Target, an aldolase from Haematobacter (possibly a single domain of it): MTMFADRERAFEAKFAHDAELKFRVEARRNKLIGLWAAEILGKTGPDAMAFAAEIVRADLLHGGDEDLVAHLVEQLSGGVAEGEIRIKLTEYAVQAGREVFDDLQ

Starting design, a 79-residue minibinder: SLIEEFKEYVEDFKEVLEENLKEMREKIEELKKETGDKEAIKEAQEEYRNFKEKFEKQLKRKQKALKEHKKYAKDLENQ

The two are predicted to dock like this:
């Protein structure tokens, strides 16, 4: 056993939660749901990408899934029920986690 | 906010790293006073250097990522 091995393990354990990874997963999730919403709004190409990018940027400023859901309900103007938006958010959260994890491999 | 949470994480990482490096140096100085075993001292010093190199590299990567995330948030203010 080396003199500092326990110290190294303790330091790694303390910082095992990686706030950057959390950020990357949520940004990816928001891009996915933003593109889904953009498609419903009939946006294509650069317009769709800009819409999704704004969804991602808004989360950085306000945070919280409730603000995101409320924004999408407003943008989609009754074309999509709030419940469907929440289902999509859950589905894209799972997909985003998988995609970010795969990028780490 | 997610960006503030990440900023606090990076600051905490830096502070705890600096504290660990200081404590490790103090323990090596104590070891030098207590023993004439030059190989034990050399091994402890190498452990310190490896620990420092590993985690300072990680800190630099995290600081760069934070700078990039802050630039992204700043770009939102221009919209």
């Amino acid at each position: 056993m080396t003199m500092f091995a326990d110290r190294e393990r303790a330091f790694e354990a303390k910082f095992a939660h990686d706030a950057e990874l959390k950020f990357r997963v949520e940004a990816r999730r928001n891009k996915l749901i933003g593109l889904w919403a953009a498609e419903i709004l009939g946006k294509t190409g650069p317009d769709a990408m800009a819409f999704a990018a704004e969804i991602v940027r808004a989360d950085l400023l306000h945070g919280g899934d409730e603000d995101l859901v409320a924004h999408l309900v407003e943008q989609l103007s009754g074309g999509v029920a709030e419940g469907e938006i929440r289902i999509k958010l859950t589905e894209y959260a799972v997909q985003a986690g998988r995609e970010v994890f795969d990028d780490l491999q | 906010s997610l960006i503030e949470e990440f900023k606090e994480y990076v600051e905490d990482f830096k502070e705890v790293l600096e504290e660990n490096l200081k404590e490790m140096r103090e323990k090596i100085e104590e070891l030098k006073k207590e023993t004439g075993d030059k190989e034990a001292i050399k091994e402890a010093q190498e452990e310190y250097r490896n620990f420092k190199e590993k985690f300072e590299k990680q800190l630099k990567r995290k600081q760069k990522a934070l700078k990039e995330h802050k630039k992204y948030a700043k770009d939102l203010e221009n919209q």

The site was mostly helical, with exposed aromatics (target F4, F11, F15 and F23) among charged residues such as R7, E12, K14 and E20. The binder's first helix ran from target F23 to F4, and its second ran back from F4 toward V56 and L60. All structures and binding outcomes here were computed, not measured. Every substitution was made in the binder, on the best design so far (the template).

## Trial 1: D12E + Q79E

Binder D12 rested on target F15, and the terminal Q79 grazed target E54 and R57. Predicted binding was unchanged, and the template was kept. E12 stayed on F15 and reached a salt bridge with target K14, while E79 had no steady partner. An added salt bridge evidently did not guarantee a gain.

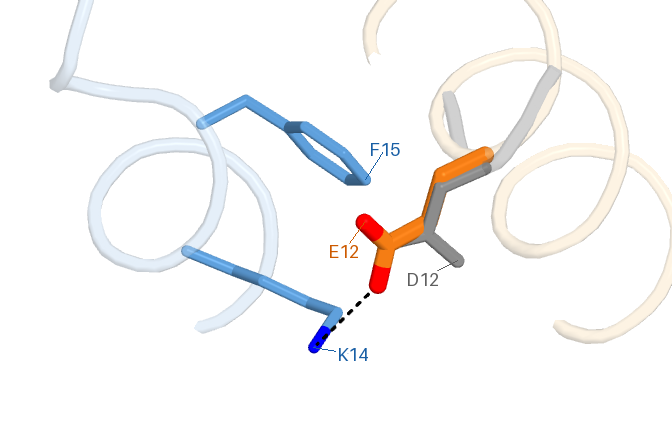
D12E beside target K14 and F15, with the old side chain gray, the new one orange and target residues blue. These views use one predicted model apiece and draw its polar contacts as dashes; the discussion ignores those that don't recur across predictions.

## Trial 2: V16W + M24F

In the first helix, V16 contacted target F11, K14 and F15, and M24 lay against target F4 and R7. Predicted binding was sharply reduced, and the complex could not be modelled with confidence. Either aromatic may have been too bulky for a face already close to the target.

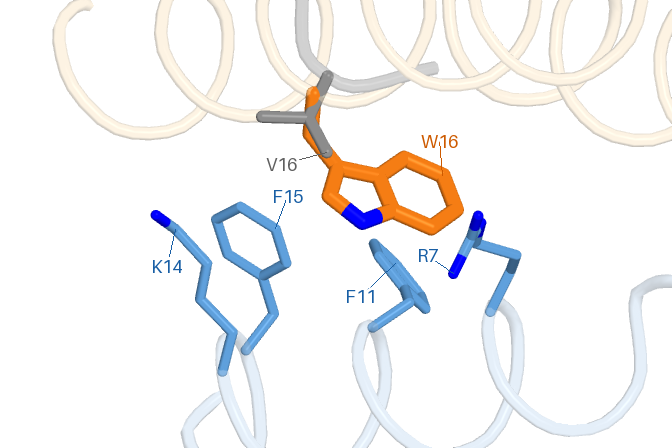
V16W with target R7, F11, K14 and F15.

## Trial 3: L2Y + L31I + K54Y + A65V

Binder L2 touched target F23 and E26, L31 touched M3, K54 formed salt bridges with E8 and E12, and A65 brushed E20. The set reduced predicted binding and gave no reliable placement. Tyrosine cannot replace lysine's charge pairing, which was one plausible cost among several.

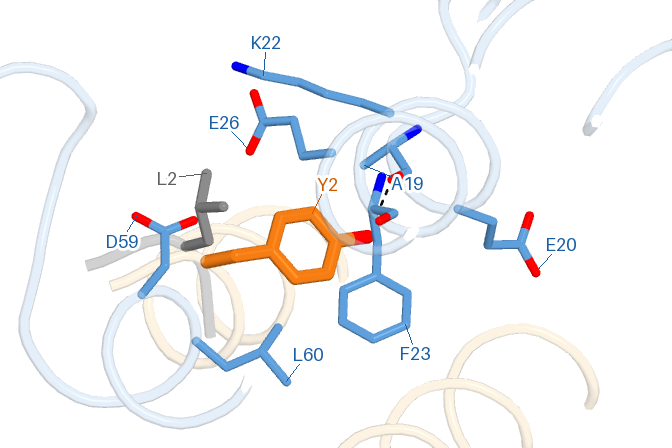
L2Y amid target residues including F23, E26, D59 and L60.

## Trial 4: Q58R + H69F

On the second helix, Q58 had no lasting target contact, and H69 sat on target F23. Predicted binding improved, making this the new template. R58 formed a salt bridge with target E12, and F69 spread across target E20, F23 and R24. Both the charge match and the greasier ring could have helped.

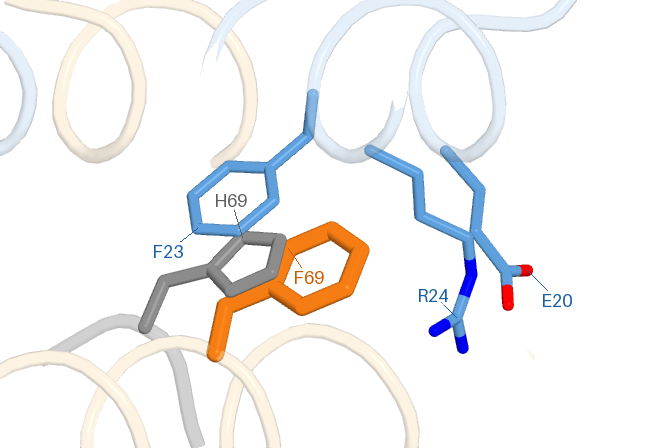
H69F with target E20, F23 and R24.

## Trial 5: F13W + F55M

Binder F13 lay on target F11 and F15, and F55 covered target E8, F11 and E12. The result was reduced predicted binding. W13 kept the same partners, but M55 touched only F11. Binder R58 gained a salt bridge to target E8, yet F51 left target F11, K54 lost E12, and Y9 lost its hydrogen bond to the F15 backbone. The original rings probably fitted better around F11.

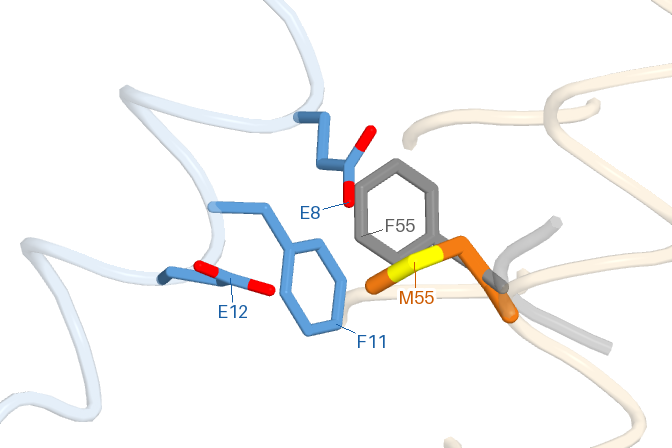
F55M with target E8, F11 and E12.

## Trial 6: F6R + L76V

Binder F6 leaned on target A19 and E20, and L76 on target V56 and R57. This pair also reduced predicted binding. R6 made a salt bridge with E20 but left A19, and the shorter V76 traded V56 for target A53. Lost nonpolar packing may have outweighed the new charge pair.

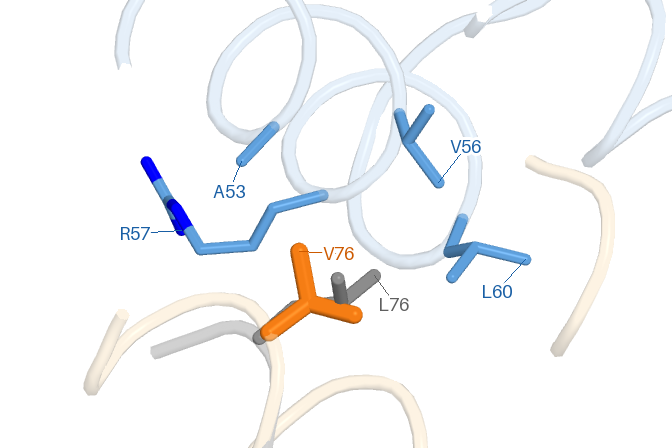
L76V with target A53, V56, R57 and L60.

## Trial 7: N20D + K62L

Binder N20 was hydrogen-bonded to target R7, while K62 had no regular partner. With predicted binding improved, both substitutions entered the template. D20 turned the hydrogen bond into a salt bridge, and binder E68 gained another with target R24. L62 still made no steady contact, so charge pairing was the more visible explanation, though leucine may have helped indirectly.

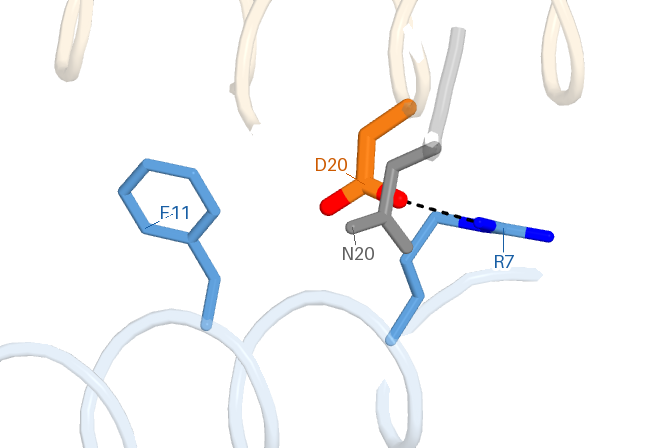
N20D with target R7 and F11.

## Trial 8: F6N + I28W + A44I + F69Q

Binder F6 contacted target A19 and E20, I28 contacted F4, A44 skimmed M3 and F4, and F69 spanned E20, F23 and R24. Predicted binding was greatly reduced. I44 settled against M3 and F4, but W28 lost F4, N6 hardly reached the target, and Q69 retained only F23. Swapping both rings for polar amides probably weakened the packing around F23.

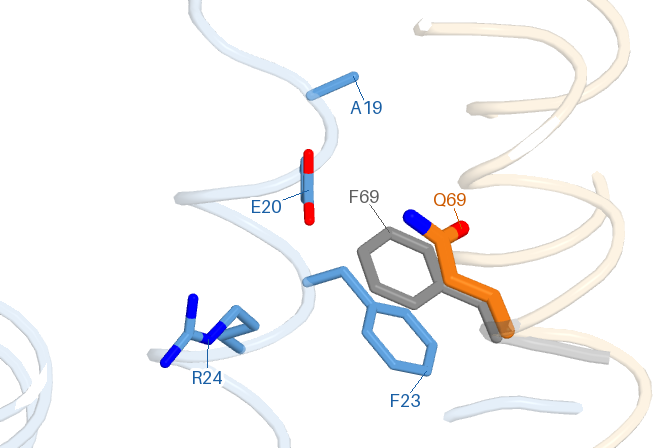
F69Q with target A19, E20, F23 and R24.

## Trial 9: I3F + E47T

Binder I3 touched target F23 and L60, with a backbone hydrogen bond to L60. E47 lay along target T2, M3 and F4, hydrogen-bonding to T2 and to the backbone of M3 and F4. Changing them reduced predicted binding. F3 lost L60, as did neighboring binder L2, and T47 touched target M1 and F4 without the hydrogen bonds. Threonine was likely too short to stand in for glutamate, and both ends of the interface suffered.

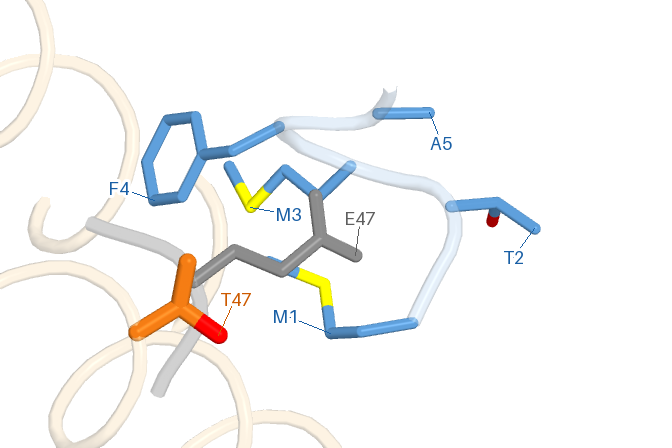
E47T with target M1, T2, M3, F4 and A5.

## Trial 10: D20T + F69Y

Binder D20 was paired with target R7, and F69 covered target E20, F23 and R24. Predicted binding was reduced by a wide margin. T20 still touched R7 but had no charge to pair with it. Y69 kept only F23, and binder E68 lost its salt bridge to R24. The missing acid, the added hydroxyl or both could have been responsible.

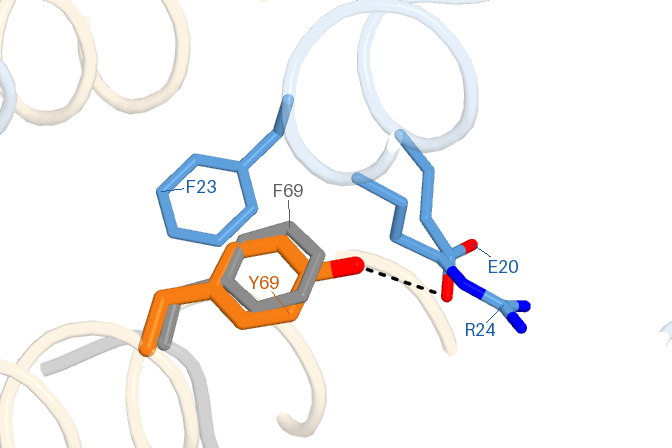
F69Y with target E20, F23 and R24.

## Trial 11: F6N + F69Y

Here D20 stayed, while the rings of F6 (on target A19 and E20) and F69 (on target E20, F23 and R24) were replaced. Again predicted binding was heavily reduced, with no trustworthy model of the complex. Added polarity near F23 was a likely cause, although neither substitution was tested alone.

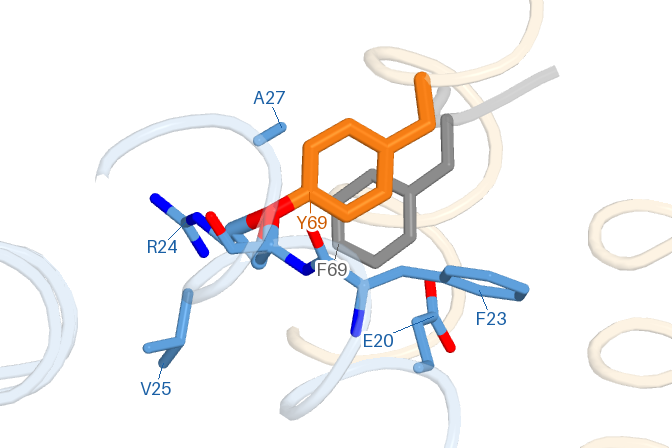
F69Y with target E20, F23, R24, V25 and A27.

## Trial 12: D12K + V16D + K27E + A65S

Binder D12 touched target F15, V16 touched F11, K14 and F15, K27 touched F4, and A65 touched E20. Together the substitutions improved predicted binding and were carried forward. D16 formed a salt bridge with K14, E27 formed one with target R7, and S65 hydrogen-bonded to E20. K12 stayed on F15, close to the like-charged K14. Acids facing the target's basic residues plausibly outweighed that repulsion and the loss of valine's contact with F11.

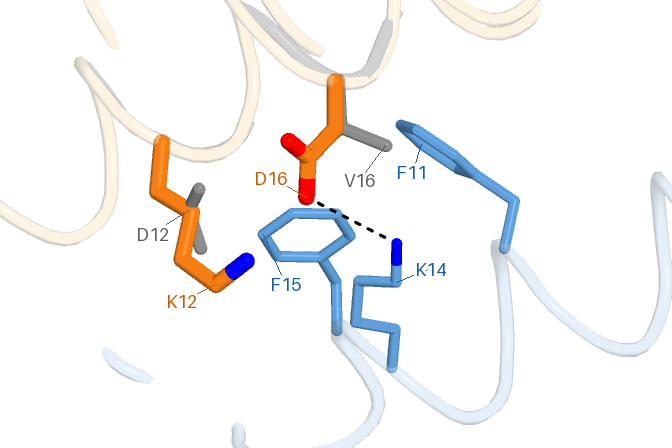
V16D and D12K with target F11, K14 and F15.

## Trial 13: F6L + A40L

Binder F6 still lay on target A19 and E20, and A40 had no steady contact. Predicted binding improved, and the template took both leucines. L6 moved onto target F23, while L40 remained off the interface. The start of the binder also shifted: S1 hydrogen-bonded to the backbone of target L60, and L2 gained A27 and a backbone bond to D59. Binder E5 gave up its salt bridge to target K22, and Y9 its hydrogen bond to F15. The smaller leucine may have let the helix seat better, though L40 could have stabilized the binder itself.

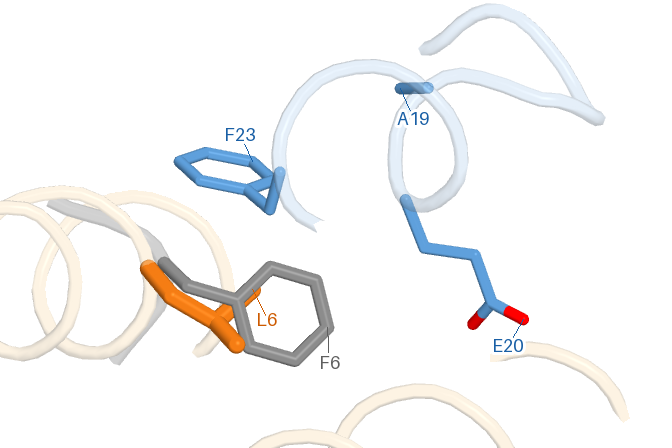
F6L with target A19, E20 and F23.

## Trial 14: V10I + L62K

Binder V10 made no consistent target contact, and L62 only grazed target E20. Predicted binding was strongly reduced. K62 gained a salt bridge with E20, and I10 stayed clear of the target, but binder L2 lost target A27 and D59, and I3 came off L60. The direct contacts did not explain the loss, so altered packing between the binder's helices was one possibility.

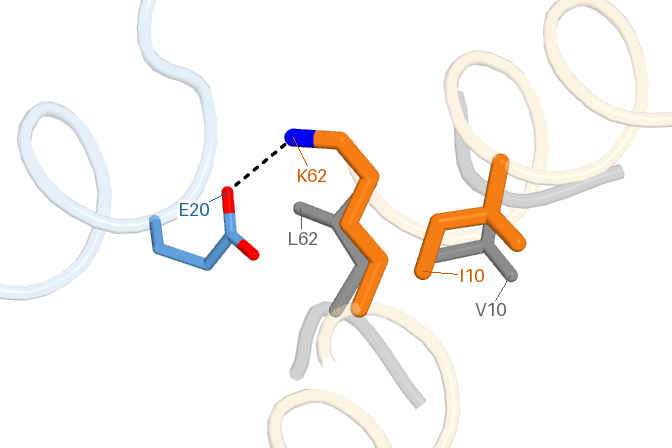
L62K and V10I with target E20.

## Trial 15: K12I + E77V

Binder K12 lay on target F15, and E77 on target R57. Predicted binding ended up much reduced. I12 and V77 kept those partners, but binder S1 and L2 lost their hydrogen bonds to target L60 and D59, even as E5 and Y9 regained earlier polar contacts. Beta-branched residues suit helices poorly, which might have changed how the binder sat.

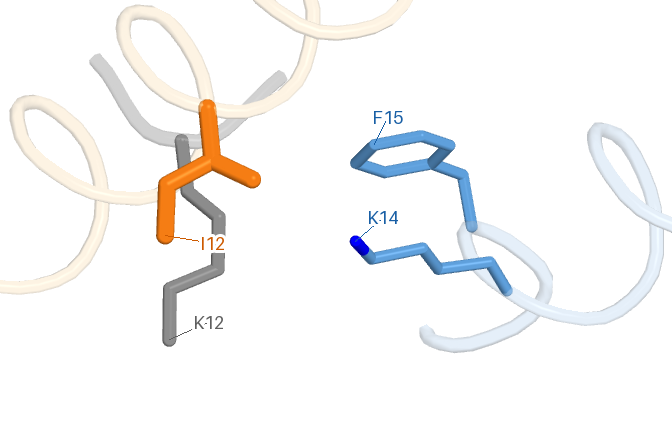
K12I with target K14 and F15.

## Trial 16: L2M + E23S

Binder L2 nestled among target F23, E26, A27 and L60, with a backbone bond to D59, and binder E23 formed a salt bridge with target R7. The pair left predicted binding severely reduced. M2 preserved all of leucine's contacts, whereas S23 offered R7 only a hydrogen bond. The lost charge was the clearer suspect, though methionine's flexibility may also have cost something.

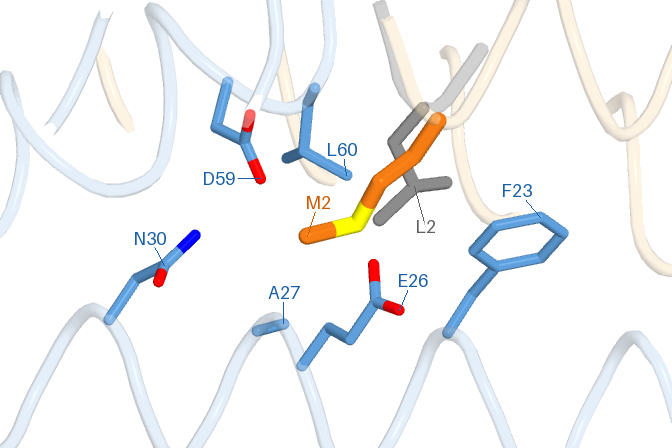
L2M amid target residues including F23, E26, A27, D59 and L60.

## Trial 17: Y48F + F51E + S65H + E77Q

Binder F51 sat against target R7, E8 and F11, and E77 against R57, while Y48 and S65 only brushed target F4 and E20, respectively. Predicted binding was reduced drastically, and no dependable binding geometry emerged. F51E seemed the likeliest cause, since it removed a central ring and put an acid near target E8, but the other substitutions could have contributed.

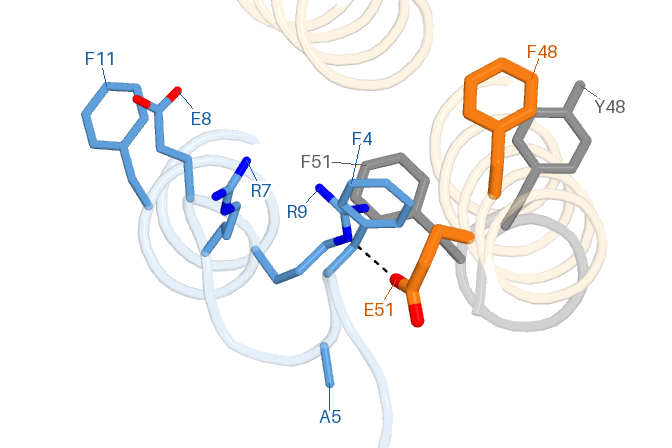
F51E and Y48F with target residues including F4, R7, E8 and F11.

## Trial 18: S1E + L6I

Binder S1 hydrogen-bonded to the backbone of target L60 and G63 and touched L61 and H62, while L6 rested on target F23. A large reduction in predicted binding followed. E1 kept only the backbone bond to G63. I6 still reached F23, but binder E5 no longer did. Glutamate probably fitted this turn of the target less well than the small serine, and isoleucine's branching may have added strain.

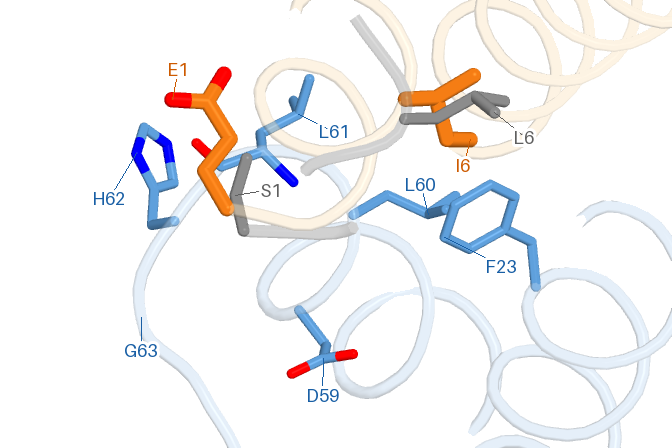
S1E and L6I with target F23, D59, L60, L61, H62 and G63.

## The final design

The best design came from trial 13 and carried F6L + D12K + V16D + N20D + K27E + A40L + Q58R + K62L + A65S + H69F. Its predicted binding was greatly improved over the start, and its interface was modelled with confidence.

Final sequence: SLIEELKEYVEKFKEDLEEDLKEMREEIEELKKETGDKELIKEAQEEYRNFKEKFEKRLKRLQKSLKEFKKYAKDLENQ

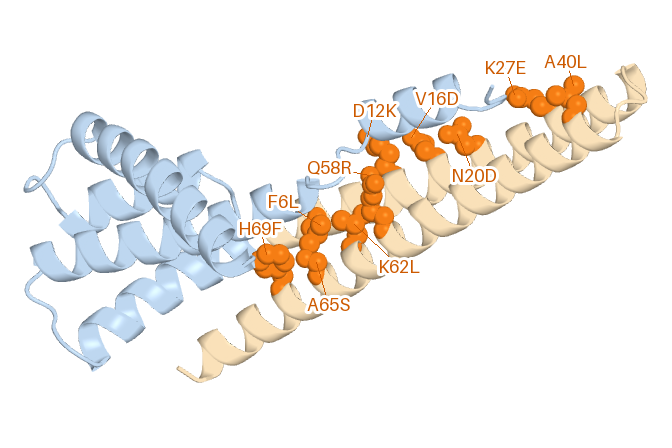
The final complex, with the target pale blue, the binder pale orange and side chains that differ from the start as orange spheres.

## What this target wants

The predictions favored nonpolar packing on the target's exposed rings. Binder M24 and I28 covered target F4, while F13, L17, F51 and F55 surrounded F11, and Y9 and F13 met F15. Binder L2, L6 and F69 enclosed target F23, and Y72 and L76 extended the packing to V56.

Around that core, the models preferred matched charges: acids at binder 20, 23 and 27 for target R7, an acid at 16 for K14, and bases at 54 and 58 for the E8 and E12 patch. Backbone hydrogen bonds secured the ends, with binder E47 on target M3 and F4, and a small S1 and its neighbors on the target's D59 to G63 stretch.

The predictions argued against larger aromatics on the first helix, polar replacements at binder 6, 51 or 69, and removing the acids facing target R7. New salt bridges did not rescue designs that lost packing elsewhere. Since substitutions always came in groups, these preferences remained inferences from combinations.